The target is an excisionase-family DNA-binding protein from Thermus, or possibly one domain of it.

Target sequence: MPLPDKPLFTVKEAAEYLGIPQAQVYQLCRSLVWPRLASVRLGRRIYIPRQAIERWLEEVANQNAQGANLGVRYGRSALER

Starting binder, an 88-residue minibinder: SNNNNLEGKKLSDDMIKAIIEDMIQTTKELIELLKKDPKKALRDLDELLEDVIDVIRRLKKQGSPPHLIQQIEDIKNEVIRLIKEYRQ

The two are predicted to dock like this:
């Protein structure tokens, strides 16, 4: 599913693209879950830059690859080795 | 890349255009909501008005092009008109 060709996205648009609930997008913007999704706050509205989405996806991919390769840090290493 | 300090960065013209598009779409949705739940729609219009005013203030401070500021001023005026019409 392609991300529209624009530099800023609403929470709804980001949620649709990432395939996650809008509430979770808000949580990611508040740094309640790492990796953090960078955002621009304008009054009560939150906008998410394209680069923030791209960077977040990169960091999630690295975290998953790092967890799979290292295993030890996340408590499942003995079963996955 | 300006990813690290988004809150302190100047909004680009393309970012402002995206904000304008969102505010226009939000106004359209609130016009429809006025038909179904006018009390909620008026609360949401009040909130949109506050956000629109804040954006105008920020764009004037950063020296954004007048034609972009004017588009948001037009949205402000439309929101005010809707509030006055439906609140009495």
């Amino acid at each position: 599913m392609p991300l529209p060709d624009k530099p800023l996205f609403t929470v709804k648009e980001a949620a649709e693209y990432l395939g996650i609930p809008q509430a979770q997008v808000y949580q990611l913007c508040r740094s309640l879950v790492w990796p953090r999704l960078a955002s621009v706050r304008l009054g009560r509205r939150i906008y998410i830059p394209r680069q923030a989405i791209e960077r977040w996806l990169e960091e999630v991919a690295n975290q998953n690859a790092q967890g799979a390769n290292l295993g030890v840090r996340y408590g499942r290493s003995a079963l996955e080795r | 890349s300006n990813n690290n300090n988004l809150e302190g960065k100047k909004l680009s013209d393309d970012m402002i255009k995206a904000i304008i598009e969102d505010m226009i779409q939000t106004t359209k949705e609130l016009i429809e909501l006025l038909k179904k739940d006018p009390k909620k729609a008026l609360r949401d219009l009040d909130e949109l008005l506050e956000d629109v005013i804040d954006v105008i203030r920020r764009l004037k401070k950063q020296g954004s092009p007048p034609h972009l500021i004017q588009q948001i001023e037009d949205i402000k005026n439309e929101v005010i008109r809707l509030i006055k019409e439906y609140r009495q």

All structures and binding changes here come from computer prediction, not from laboratory measurement.

## Variant 1: E85K

With E85K applied, predicted binding is maintained. Position 85 lies in the binder's fourth helix, and neither glutamate nor lysine makes lasting contact with the target, which probably explains why the charge reversal matters little. The starting design remains the reference, the best design so far.

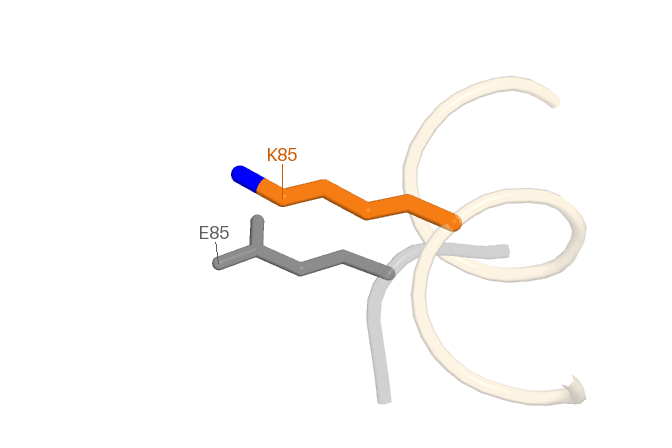
E85K, with the old side chain gray and the new one orange; target residues, blue in close-ups, are too distant to appear. Throughout, dashed lines are the polar contacts of just the one model drawn; the discussion ignores those that don't recur across predictions.

## Variant 2: D14E and A18I

With D14E and A18I in place, the binder is predicted to bind better. Both sit in helix 2. E14 rests against target P7, as the aspartate does. A18 only grazes target L8, whereas I18 reaches K6, P7 and L8. Burying more nonpolar surface is a plausible explanation, although the replacements are not tested separately. Both enter the reference.

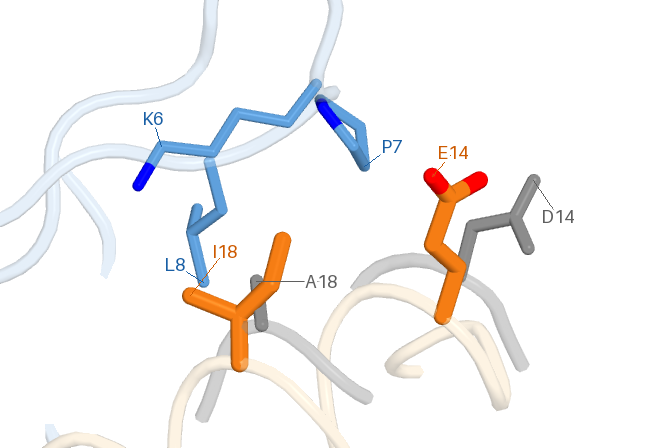
D14E and A18I beside target K6, P7 and L8.

## Variant 3: L6Y and D22P

Introducing L6Y and D22P sharply lowers predicted affinity. In the reference, binder L6 in helix 1 brushes target V40, while D22 in helix 2 touches target T10, forms a salt bridge with R45 and hydrogen-bonds to Y47. The variant has no reliable placement on the target. Proline removes the carboxylate and tends to disrupt helices, but the bulky tyrosine may also contribute. Neither is kept.

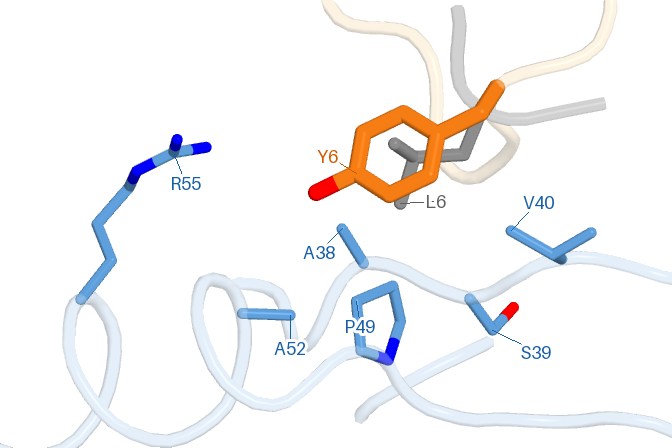
L6Y among target A38, S39, V40, P49, A52 and R55.

## Variant 4: M15I

M15I is predicted to bind far more loosely than the reference. In helix 2, M15 lies against target P7 and L8. Isoleucine retains only L8, and binder I19 also loses its contact with that leucine. This patch seems to suit a long, flexible nonpolar chain better than a shorter, branched one. Methionine stays.

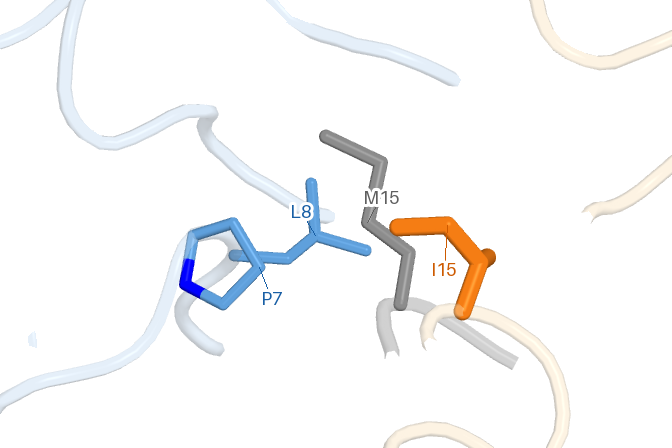
M15I next to target P7 and L8.

## Variant 5: L48V

The binder carrying L48V is expected to bind about as strongly as the reference. L48, in helix 3, only skims target R45, and valine has no persistent contact, so there appears to be little to lose. Binder D54 gains a hydrogen bond to the backbone of target G43, without evident benefit. The reference is unchanged.

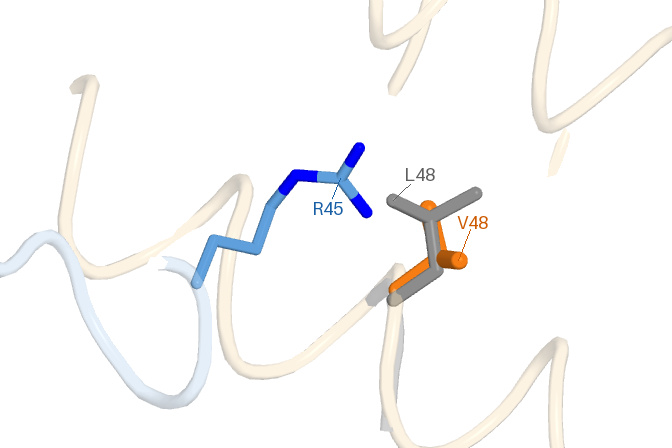
L48V near target R45.

## Variant 6: M15R and E50K

The M15R and E50K variant is predicted to bind much worse. No dependable bound arrangement emerges. Arginine brings charge to the position where binder M15 covers target P7 and L8. Lysine replaces a helix 3 glutamate that forms a salt bridge with target R44, inviting repulsion. Either could be responsible, and both are discarded.

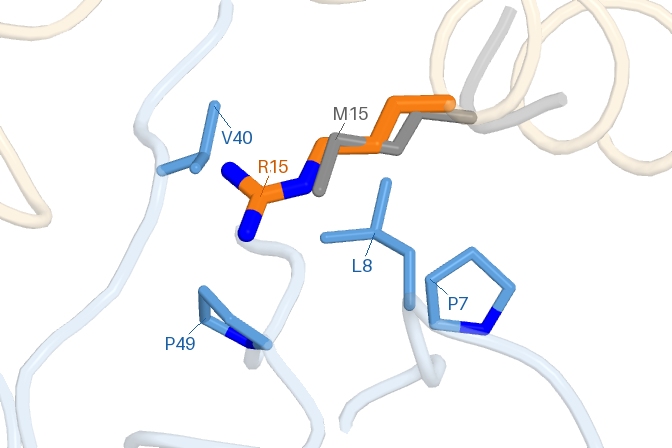
M15R with target P7, L8, V40 and P49.

## Variant 7: D51S and D54E

With D51S and D54E applied, predicted binding is enhanced. In helix 3, D51 hydrogen-bonds to the backbone of target R44. Serine instead bonds to the backbone of target L42 and R45, still touching R45. D54 hardly reaches target G43, but the longer E54 lies against L42. Binder L48 also settles against R45, while binder L11 loses L42.

A small hydroxyl side chain beside a longer glutamate may fit this target hairpin more closely, though their contributions cannot be separated. The pair joins the reference.

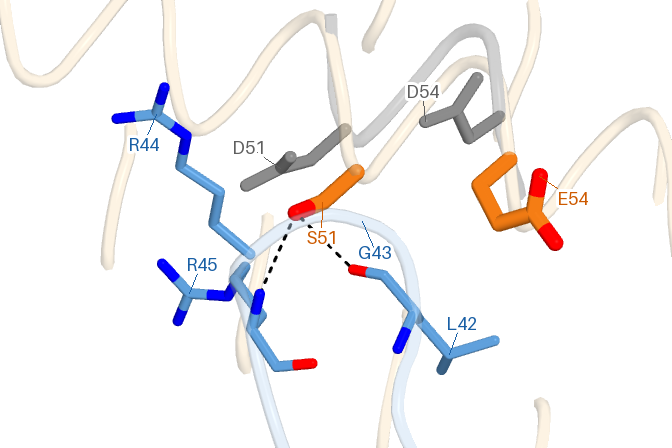
D51S and D54E alongside target L42, G43, R44 and R45.

## Variant 8: V55A

With V55A in place, the binder is modelled to bind better. Both side chains at this helix 3 position touch target L42, so the visible changes lie elsewhere. Binder L6 gains target Q51 and A52, binder E7 forms a salt bridge with target R36, and binder R58 loses its packing against L42. The smaller alanine may let the binder shift, bringing helix 1 closer. V55A is carried forward.

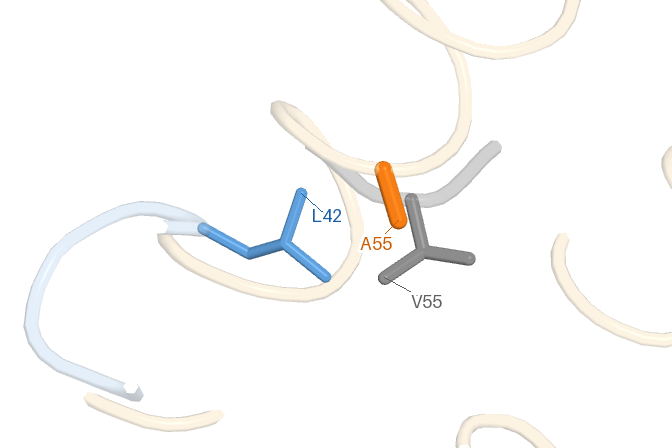
V55A against target L42.

## Variant 9: L6A and I19L

Introducing L6A and I19L greatly decreases computed affinity. Binder L6 now nestles among target A38, Q51, A52 and R55, and alanine gives up all of these. In helix 2, L19 keeps the isoleucine's partners, target L8, L42 and Y47. Binder T26 and S51 also lose interactions with target R45. The missing leucine is the more visible explanation, but the altered shape at 19 could matter too. Neither is retained.

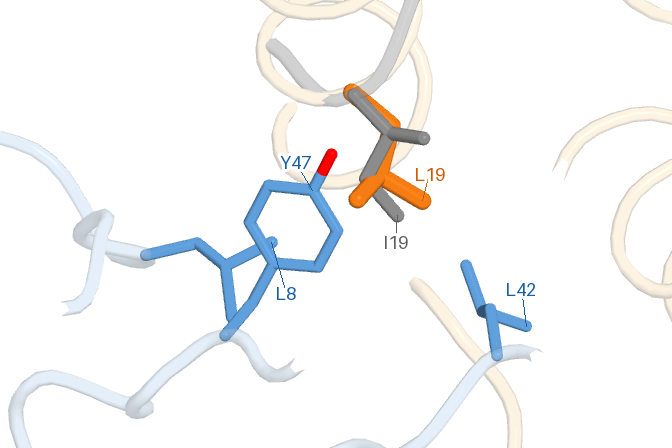
I19L among target L8, L42 and Y47.

## Variant 10: D22E

D22E is predicted to bind more loosely than the reference. Like the aspartate, the glutamate touches target T10, pairs with R45 and hydrogen-bonds to Y47, so the contacts do not explain the decline. The extra methylene may make the same interactions harder to form comfortably. Aspartate stays.

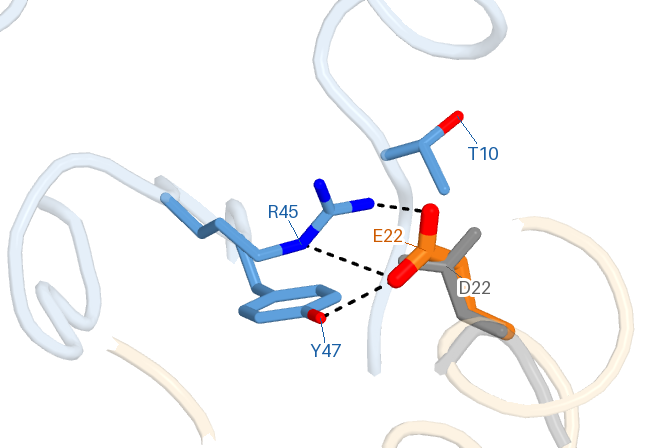
D22E with target T10, R45 and Y47.

## Variant 11: T26V and R58F

The binder carrying T26V and R58F is expected to bind more weakly than the reference. In helix 2, valine lacks the hydroxyl with which T26 hydrogen-bonds to target R45. In helix 3, F58 leans on target L42, which R58 only grazes. Meanwhile, binder E7 loses its salt bridge with target R36, and binder L6 loses target Q51. These losses may outweigh the aromatic contact, but neither replacement is isolated. Both are dropped.

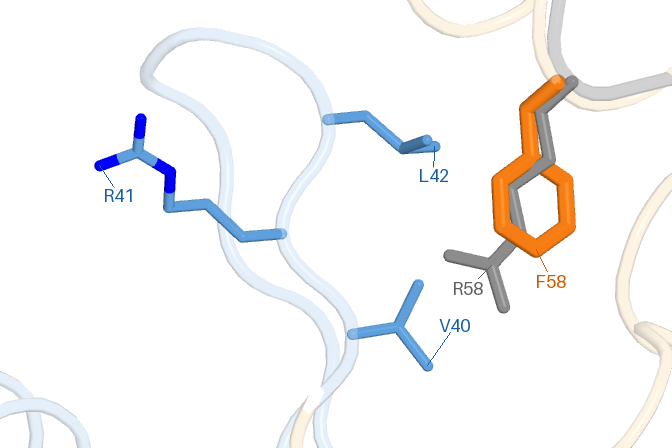
R58F near target V40, R41 and L42.

## Variant 12: E14I

The E14I variant is modelled to bind about equally well. Glutamate and isoleucine both rest on target P7, suggesting that this contact needs some side-chain carbon but no particular charge. The reference keeps E14.

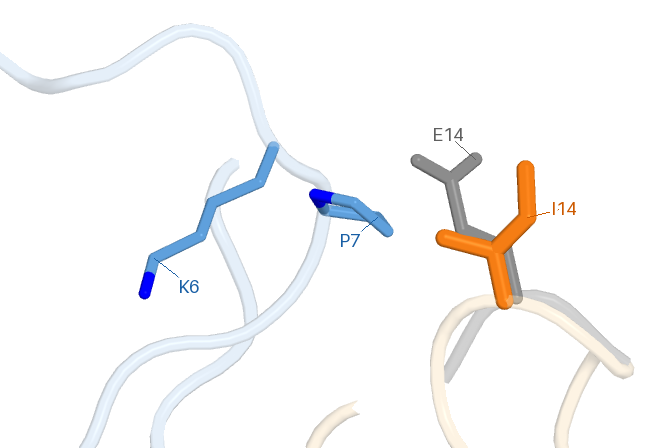
E14I beside target K6 and P7.

## Variant 13: N2D and N3V

With N2D and N3V applied, predicted binding is maintained. Binder position 2, in the opening loop, only brushes target R55 in either form. In helix 1, V3 gives up the asparagine's hydrogen bond to the backbone of target R36, but touches that residue and keeps A38. The exchange may be roughly even, or this end may contribute little. The reference stands.

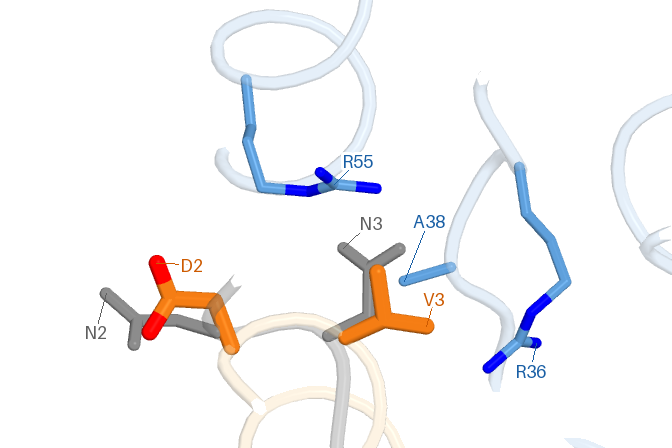
N2D and N3V near target R36, A38 and R55.

## Variant 14: I19T and E50I

With I19T and E50I in place, the binder is predicted to bind far worse. Its position on the target becomes uncertain. Threonine puts a smaller, polar group where binder I19 meets target L8, L42 and Y47. Isoleucine removes the acid from binder E50, which lies against target G43. Disturbing the nonpolar cluster is a plausible cause, but the pair leaves this open. Neither is adopted.

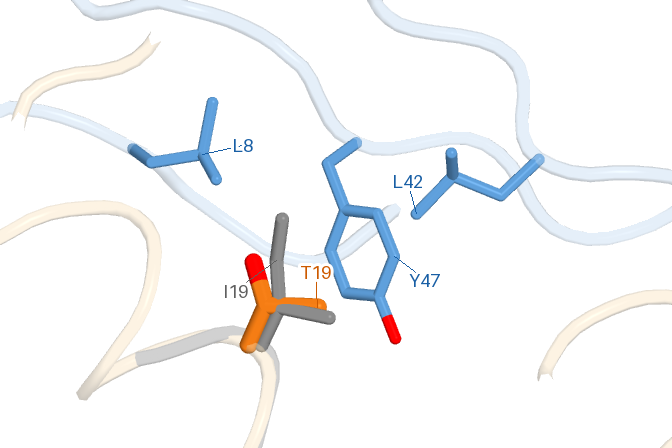
I19T, laid onto the earlier design's pose, with target L8, L42 and Y47.

## Variant 15: S51Y and E54F

Introducing S51Y and E54F strongly reduces predicted affinity. Binder Y51 touches target L42 and R45 and hydrogen-bonds to Y47, but lacks the serine's bonds to the target backbone. F54 keeps target L42 and adds G43. Elsewhere, binder T26 and L48 lose packing with target R45, and binder E47 with target R44. The rings may hold the helices away from the hairpin, so new local contacts need not mean a better fit. Both are set aside.

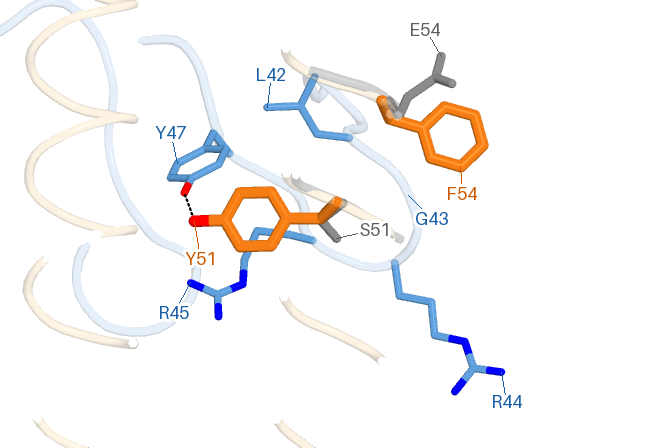
S51Y and E54F with target L42, G43, R44, R45 and Y47.

## Variant 16: E47W

E47W is about level with the reference in predicted binding. At this helix 3 position, both side chains lie against target R44. An arginine can accommodate either an acid or an aromatic face, which may explain the tolerance. The reference keeps E47.

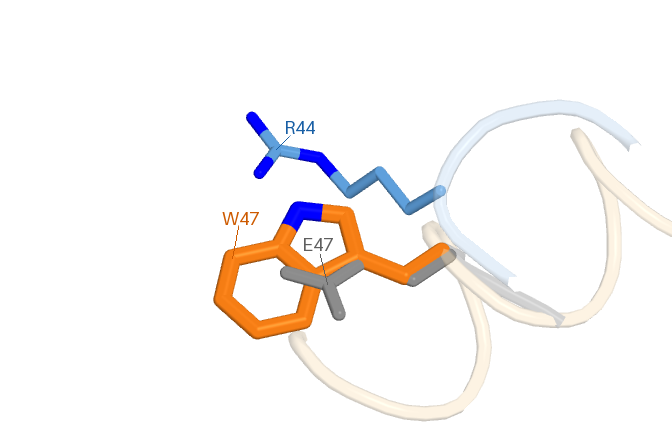
E47W beside target R44.

## What the target favors

The best design overall is variant 8, carrying D14E, A18I, D51S, D54E and V55A. It is predicted to bind far better than the starting design, with a confidently modelled interface.

Final sequence: SNNNNLEGKKLSDEMIKIIIEDMIQTTKELIELLKKDPKKALRDLDELLESVIEAIRRLKKQGSPPHLIQQIEDIKNEVIRLIKEYRQ

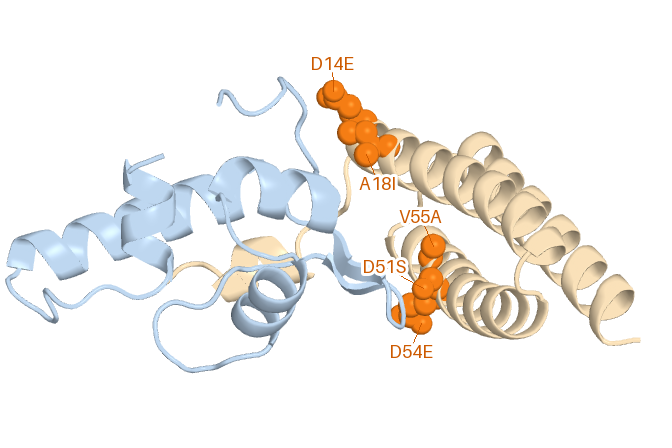
The final complex, with the target pale blue, the binder pale orange and side chains that differ from the start as orange spheres.

The predictions favor nonpolar coverage of target P7, L8, L42 and Y47, supplied by binder M15, I18 and I19. Methionine at 15 has direct support, while the isoleucines are tested only in pairs. Beside this patch, target R45 and Y47 suit a short acid at binder 22, with the hydroxyl of T26 also engaging R45.

Against the target hairpin from L42 to R45, the favored arrangement is a small hydrogen-bonding residue at binder 51, glutamate at 54 and alanine at 55. In helix 1, binder L6 supplies nonpolar contact around target A38 and A52, and binder E7 pairs with target R36. Binder positions 2, 3, 14, 47, 48 and 85 tolerate the replacements tried.

The predictions argue against isoleucine at binder 15 and a longer acid at 22. Evidence from paired replacements also cautions against charge at 15, a polar residue at 19, proline at 22, shrinking L6 to alanine, and aromatic rings at both 51 and 54.